Biochemist: The target is the copper chaperone CopZ from Bacillaceae: MITRTFSITDFHKGDEARIEEILYDVWGVRNVEVNSNLGLATVSFDEKAASWQDFTQAVADSGFEVNG

The starting antibody Fv, with VH and VL each numbered sequentially: VH: EVQLQQSGAELVRAGSSVKMSCKASGYIFDLSVINWVKQRPGQGLEWIGYIVPEIGVPKYNEKFKGKTTLTVDKSSSTAYMQLRSLTSEDSAVYFCARIDVVERTSAMDYWGQGTTLTVSS VL: DISMTQGTSSLSARLGDRVTISCRASQDIENDLNWYQQKPDGTVSLLIYYADNLQSGVPSRFSGSGSGTDYSLTISTLEQEDIATYFCQQTKGLPFTFGGGTKLEIK

Folding the sequences together gives this model.
């Protein structure tokens, strides 16, 4: 179990639910906290089931620019 | 216990630069946002900016963007703020304060003790 | 920028009084409003986050209320250790901004 954070460019309050849904759909996820005021998403996940790239790429594939 | 320990008071000449530090302990440094706040005598608080240690990318209040540089050293759990081209208007107490990214809050829940900067002509 | 106004810069009250400090935002900040206490020695601590949530370890005599543009901090029964300056802060948008502060004194 590890917890990591990445930033999302052009991330607004109206995007929070969608980004949470995208991240919760990744196998191995345990918890997601998104904060559009900071432009950040924080994910706790099972590192045996998923890599960090699985989470950042899922958000990027949905049309957001990510950094982390 | 969470602590933010700031570097000691500074007396510096106008036109020079200064770099102050904020050392974190008692929590996982990378799971935070480190903010910097300015307080001039008799004035309120001004937000300078923040830096996310895991990513290393700062965000600045536009008012301070040309004045300040925020950095981190993850290996020592220390955040730094450099102020350049100092004037008397930079004389203030500077605080660091964290936001905990695992708590889904934008509140600064722990503050350093402050670093007093005095700029002399 | 979202400006934050505390209508009273200085306030005197007696021990045991109920004290209310107000804070107004220049636009709807959707409860993204925090309250901080700065003791006379300069120490700053969080009291209230997201308008009405009490920070862990803060005495229950402190409470927050409000919505939209109008927010308040209430001390139900003023105690000697509550001598401090109180700041509101919005985190709805960057730059984060603080109210001008309300200095609370015992008379």

Structural biologist: All the structures and binding changes here are computed, and none is measured.

Biochemist: The first round pairs VH Val101Tyr with VL Glu30Gln. The valine rests on CopZ Thr42, and the glutamate grazes CopZ Lys13. How well does this variant bind?

Structural biologist: Probably far less well. No reliable pose emerges, so crowding by tyrosine is only a guess. The starting design stays as the template, our best so far.

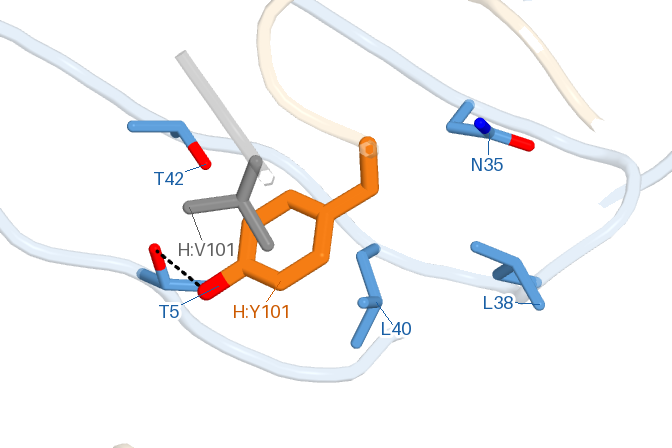
VH Val101Tyr near CopZ Thr5, Leu40 and Thr42, with the old side chain gray, the new one orange and the target blue. In every panel, a dashed line is a polar contact in that particular model; a bond that most other predictions lack is treated as absent in the text.

Biochemist: VL Thr91 hydrogen-bonds through its backbone to CopZ Asn37. What's the verdict on Thr91Arg?

Structural biologist: Unfavorable, with much weaker predicted binding. The backbone bond survives, so the contacts don't explain the drop.

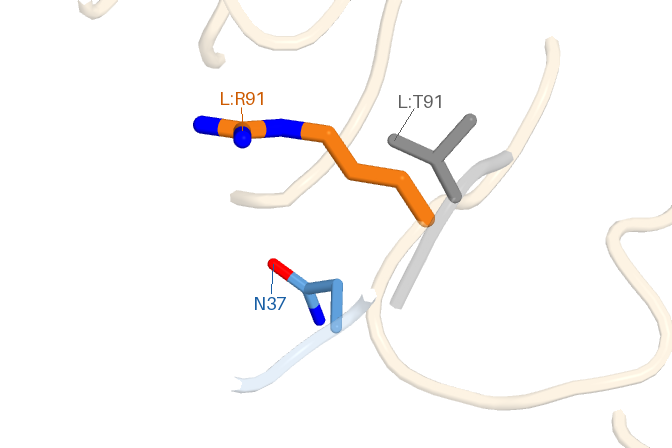
VL Thr91Arg beside CopZ Asn37.

Biochemist: Next come VH Val52Tyr, Ile55Ser and Ser106His. On CopZ, the valine contacts Leu40, the isoleucine covers Phe6 and Ser7, and the serine hydrogen-bonds to Asn35. Is binding predicted to strengthen?

Structural biologist: No, it appears far weaker. The complex can't be modelled confidently, and no single mutation can be blamed.

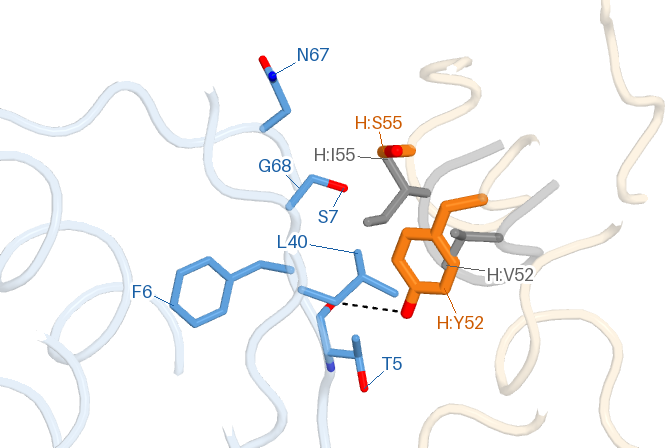
VH Ile55Ser and Val52Tyr near CopZ Phe6, Ser7 and Leu40.

Biochemist: Back at VH Val101, against CopZ Thr42, how well does Val101Leu bind?

Structural biologist: Probably less well. Leucine leaves Thr42 for CopZ Thr5 and Leu40, while VL Asp32 gains a salt bridge with CopZ Lys13. A shorter, beta-branched side chain may fit this strand surface better.

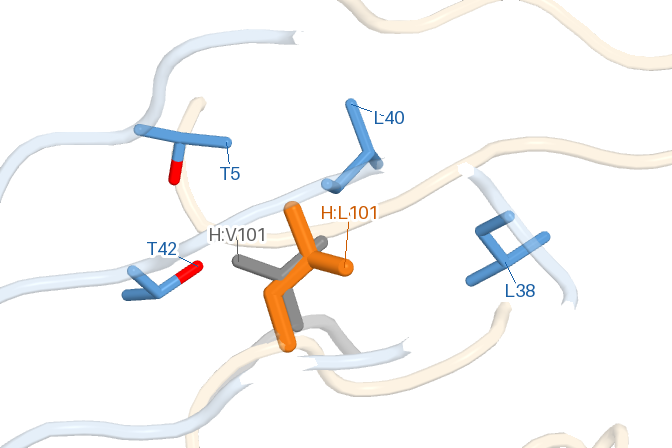
VH Val101Leu among CopZ Thr5, Leu40 and Thr42.

Biochemist: Now VH Glu54Asp, VH Arg104Pro and VL Leu94Tyr. Glu54 pairs with CopZ Arg4 and bonds to the Thr5 backbone. Arg104 forms salt bridges with CopZ Glu16 and Glu20, and Leu94 brushes CopZ Asn37. The verdict?

Structural biologist: Favorable: predicted binding is stronger, and this becomes the template. Aspartate keeps both polar links, with less packing. Proline gives up the salt bridges and lies against CopZ Glu33 and Asn35. Tyrosine hydrogen-bonds to the backbone of CopZ Asn37 and Leu38, a plausible benefit, though the three share the credit.

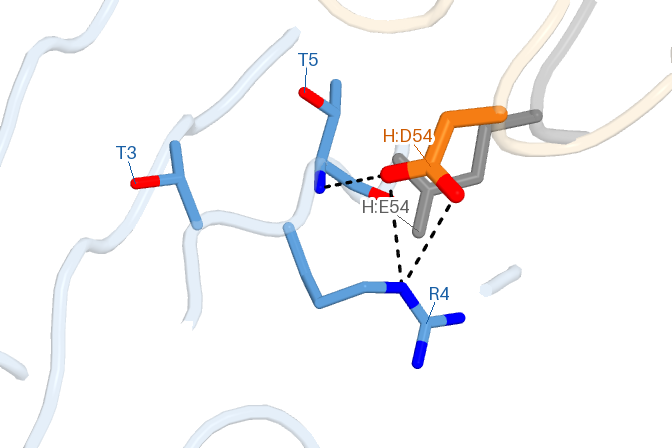
VH Glu54Asp beside CopZ Arg4 and Thr5.

Biochemist: Take VH Ile55Gln, VH Val102Phe and VL Tyr94Lys. Ile55 spans CopZ Thr5 to Ser7, Val102 skims CopZ Glu33, and Tyr94 has those backbone bonds. Is this predicted to bind more strongly?

Structural biologist: No, it appears weaker. Glutamine bonds to the CopZ Thr5 backbone and phenylalanine reaches CopZ Thr3 and Thr42. These gains may not repay the lost isoleucine packing and tyrosine bonds.

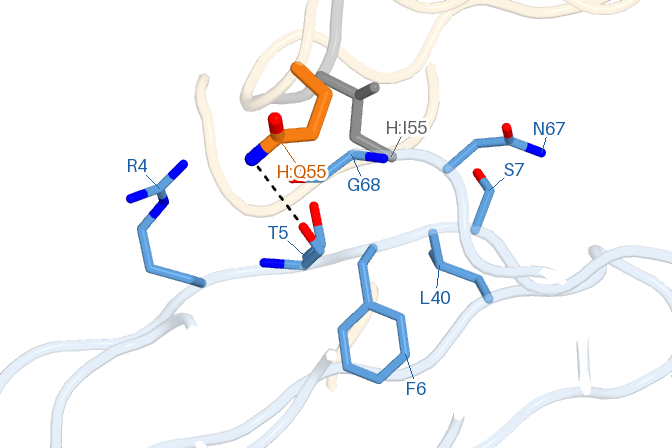
VH Ile55Gln near CopZ Thr5, Phe6 and Ser7.

Biochemist: VH Leu31 sits on CopZ Thr3, and VL Thr91 now only grazes CopZ Asn37. How does binding fare after VH Leu31Lys and VL Thr91Pro?

Structural biologist: Probably much worse. Lysine still meets Thr3 and proline makes a backbone bond to Asn37, but VH Asp54 loses its salt bridge with CopZ Arg4, which may contribute.

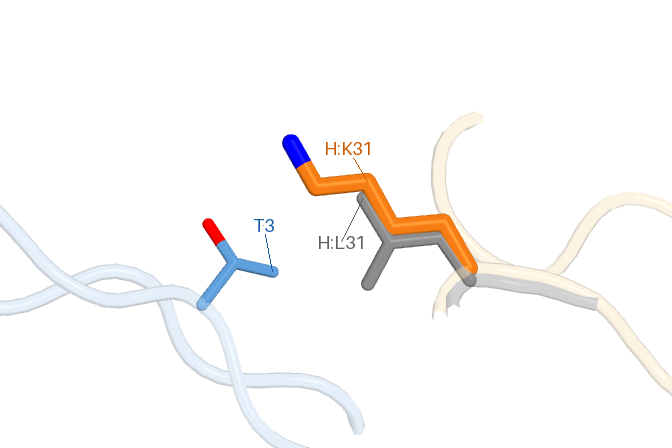
VH Leu31Lys beside CopZ Thr3.

Biochemist: What's the verdict on VH Ile55Asn alone, where isoleucine covers CopZ Thr5, Phe6 and Ser7?

Structural biologist: Unfavorable, with weaker binding expected. Asparagine hydrogen-bonds to CopZ Ser7 and the Asn67 backbone, and touches Gly68. Exposed hydrogen bonds compete with water, so they may be worth less than nonpolar packing along this strand.

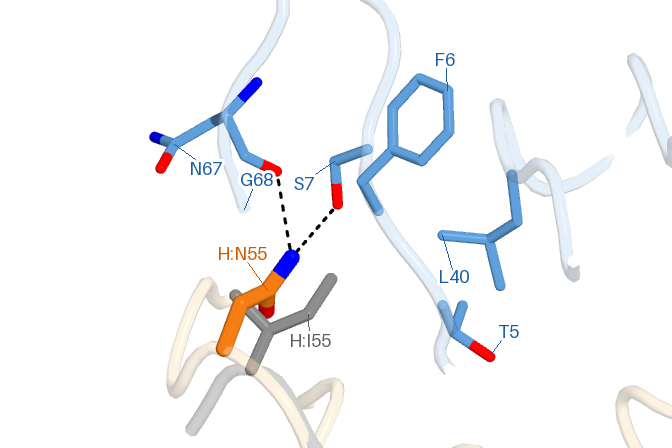
VH Ile55Asn near CopZ Ser7, Asn67 and Gly68.

Biochemist: VL Lys92 makes only glancing contact with CopZ Asn37. Is Lys92Asn predicted to bind more strongly?

Structural biologist: Yes, it appears to, and it becomes the template. Asparagine just brushes CopZ Lys13 and Asn37, while VL Glu30 settles against Lys13. Removing a positive charge near that lysine may be what helps.

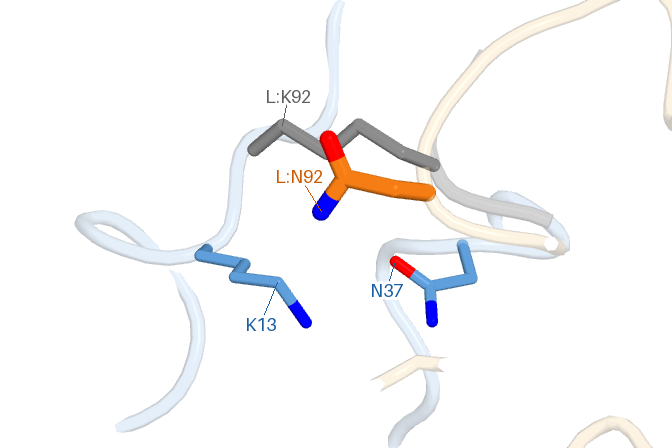
VL Lys92Asn near CopZ Lys13 and Asn37.

Biochemist: Then VH Tyr50Met with VL Asn92Thr. The tyrosine packs against CopZ Leu38 and bonds to its backbone, and the asparagine has those light contacts. How well does this bind?

Structural biologist: Probably about as well, so the template stays. Methionine hardly reaches Leu38, threonine skims CopZ Asn37, and VH Asp54 gains packing on CopZ Arg4. The tyrosine's bond may be dispensable, unless the changes offset each other.

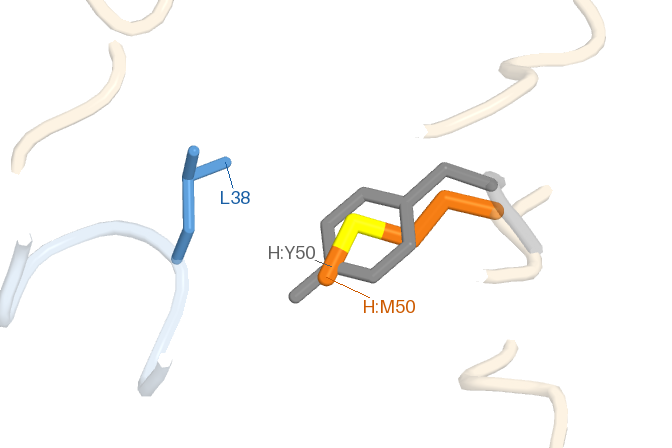
VH Tyr50Met beside CopZ Leu38.

Biochemist: VH Asp54 holds CopZ Arg4 and the Thr5 backbone, and VH Ser106 bonds to CopZ Asn35. Your verdict on Asp54Tyr with Ser106Tyr?

Structural biologist: Unfavorable, with a large predicted loss. Tyr54 hydrogen-bonds to Arg4 but has neither the salt bridge nor the backbone link. Tyr106 bonds to CopZ Glu33 and the Val34 backbone, and merely packs on Asn35. Lost charge pairing, added bulk or both could be responsible.

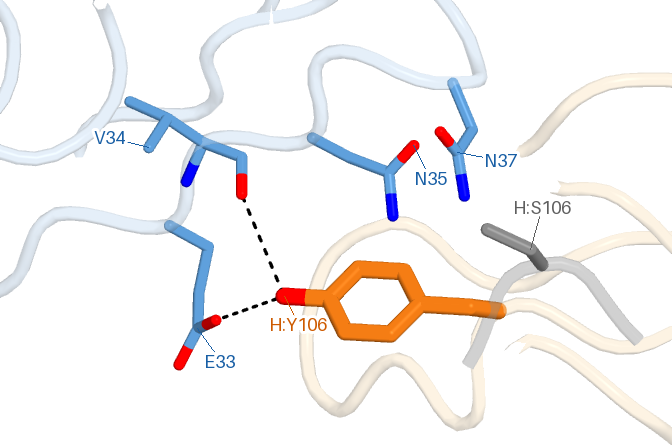
VH Ser106Tyr near CopZ Glu33, Val34 and Asn35.

Biochemist: VL Tyr94 bonds to the backbone of CopZ Asn37. Is Tyr94Phe predicted to strengthen binding?

Structural biologist: No, it appears to weaken it. The ring packs on CopZ Asn37 and Leu38 without that bond, and VH Tyr50 and Ile55 lose packing. Only the hydroxyl is removed, which suggests it anchors this target loop.

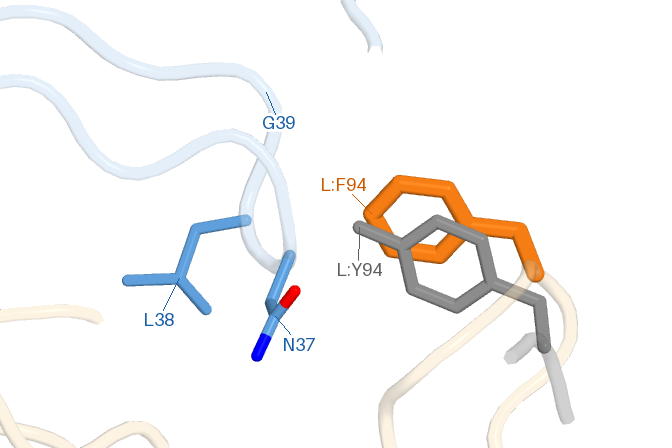
VL Tyr94Phe beside CopZ Asn37 and Leu38.

Biochemist: Consider VH Tyr50Trp, Pro104Arg and Ser106Arg. The old residues engage CopZ Leu38, Glu33 and Asn35, respectively. How well does this bind?

Structural biologist: Probably less well. Tryptophan keeps the Leu38 packing without the hydrogen bond. Arg104 pairs with CopZ Glu20 and Glu33. Arg106 pairs with CopZ Glu16 but approaches Lys13, where repulsion may undercut the new salt bridges.

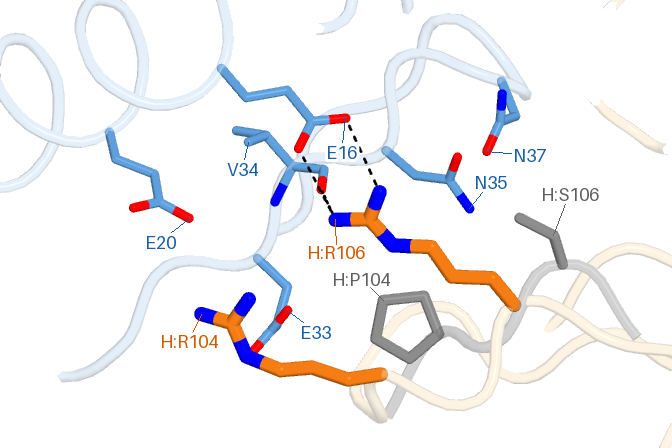
VH Ser106Arg and Pro104Arg near CopZ Glu16, Glu20, Glu33 and Asn35.

Biochemist: What's the verdict on VH Pro53Val with Val101Thr? The proline has no steady target contact, and the valine rests on CopZ Thr42.

Structural biologist: Favorable: stronger predicted binding, and a new template. Thr101 packs against and hydrogen-bonds to CopZ Thr5, and its backbone bonds to Thr42. VH Pro104 gains a backbone bond to CopZ Asn35. Threonine keeps valine's shape while adding a hydroxyl, which likely suits these polar neighbors. Val53 makes no lasting contact, but could help indirectly.

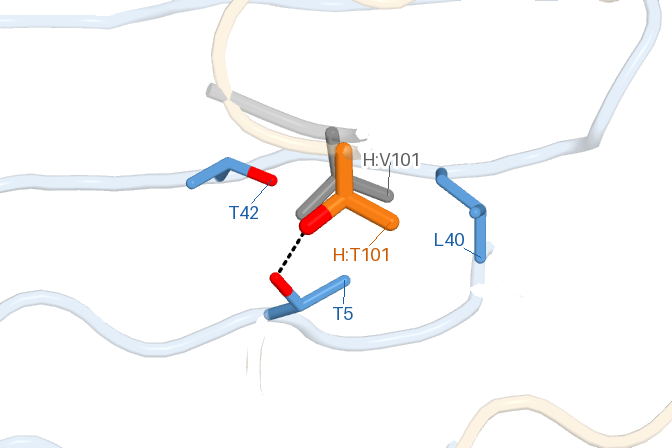
VH Val101Thr near CopZ Thr5, Leu40 and Thr42.

Biochemist: Now VH Pro104Phe, VL Asn92Asp and VL Phe96Val. On CopZ, Pro104 engages Glu33 and Asn35, Asn92 brushes Lys13 and Asn37, and Phe96 contacts Leu38. Is stronger binding predicted?

Structural biologist: No, it appears weaker. Phe104 spreads across the target's strands but loses the backbone bond to Asn35. VL Asp92 and Glu30 form salt bridges with Lys13, while Val96 falls away from Leu38. The losses may outweigh the added contact.

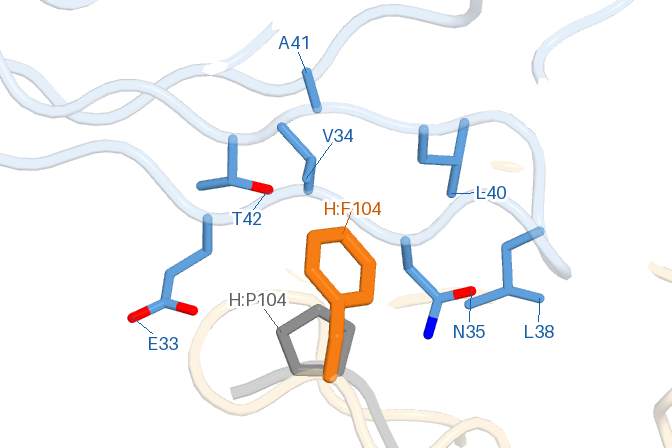
VH Pro104Phe near CopZ Glu33, Asn35, Leu40 and Thr42.

Biochemist: VH Val57 grazes CopZ Asn67, and VH Glu103 has no stable contact. How is binding after Val57Leu and Glu103Thr?

Structural biologist: Probably about the same, so the template holds. The new residues only skim CopZ Ser7 and Glu33, respectively. The backbone bond to CopZ Asn35 passes from VH Pro104 to Thr105. VH Thr101 also lets go of CopZ Thr5, so that contact may not be essential.

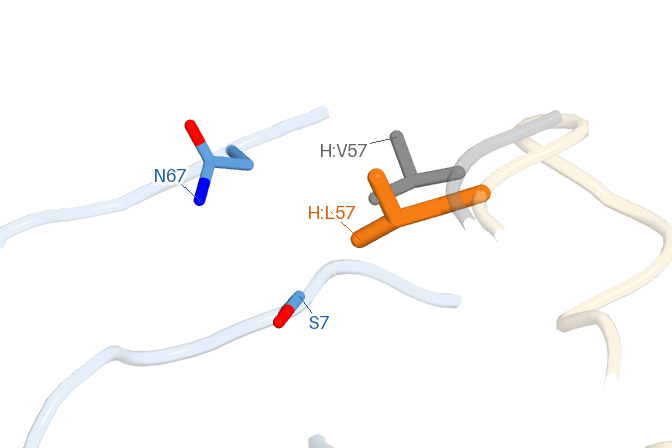
VH Val57Leu near CopZ Ser7 and Asn67.

Biochemist: And the verdict on VH Ser106Leu, where serine bonds to CopZ Asn35?

Structural biologist: Unfavorable, with far weaker binding expected. Leucine presses on CopZ Asn35, Asn37 and Leu38 without that bond, and VH Asp54, Ile55 and Thr101 lose packing. Bulk here may dislodge the wider interface.

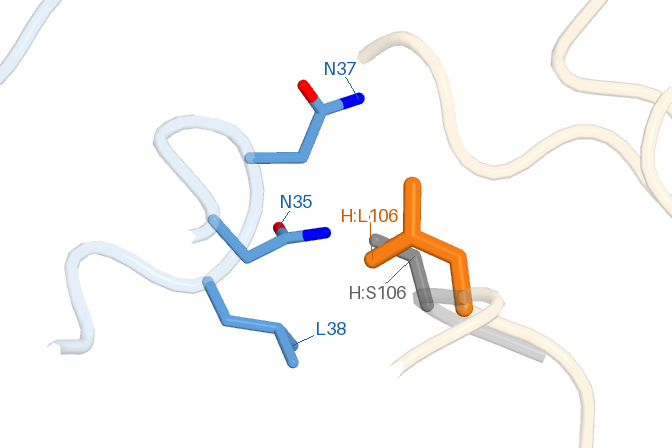
VH Ser106Leu near CopZ Asn35, Asn37 and Leu38.

Biochemist: Which design comes out best overall?

Structural biologist: The one carrying VH Pro53Val, Glu54Asp, Val101Thr and Arg104Pro, with VL Lys92Asn and Leu94Tyr. It has a confidently modelled interface and is predicted to bind far better than the start: VH: EVQLQQSGAELVRAGSSVKMSCKASGYIFDLSVINWVKQRPGQGLEWIGYIVVDIGVPKYNEKFKGKTTLTVDKSSSTAYMQLRSLTSEDSAVYFCARIDTVEPTSAMDYWGQGTTLTVSS VL: DISMTQGTSSLSARLGDRVTISCRASQDIENDLNWYQQKPDGTVSLLIYYADNLQSGVPSRFSGSGSGTDYSLTISTLEQEDIATYFCQQTNGYPFTFGGGTKLEIK

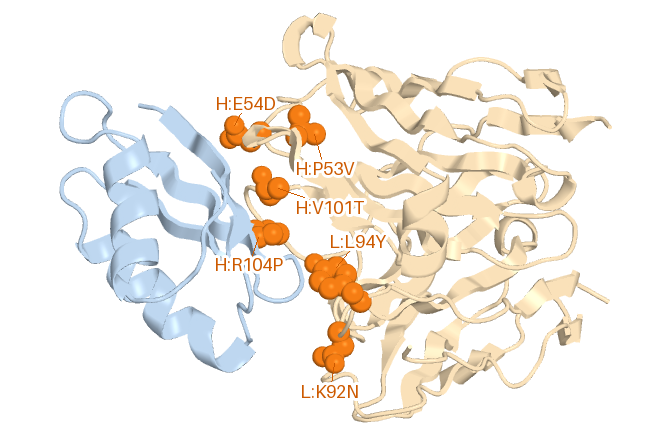
The final complex, with CopZ pale blue, the Fv pale orange and the side chains that differ from the start as orange spheres.

Biochemist: So what does CopZ want from a binder?

Structural biologist: Along its first strand, the predictions favor an acidic VH 54 facing Arg4 and a nonpolar isoleucine at VH 55 over Phe6 and Ser7. VH 101 should be small and beta-branched, like threonine, beside CopZ Thr5 and Thr42. Near CopZ Asn35, they favor serine at VH 106 and, less certainly, proline at VH 104.

For the target's Asn37 and Leu38 loop, they favor the tyrosine hydroxyl at VL 94, with VH Ile99 and VL Phe96 packing on the leucine. Near CopZ Lys13, a neutral VL 92 does well alongside VL Glu30 and Asp32.

Avoid bulk at VH 101 and 106, polar replacements at VH 55, and arginine or proline at VL 91, though several of these were tried only in combination. Extra salt bridges or broader contact do not by themselves ensure better predicted binding.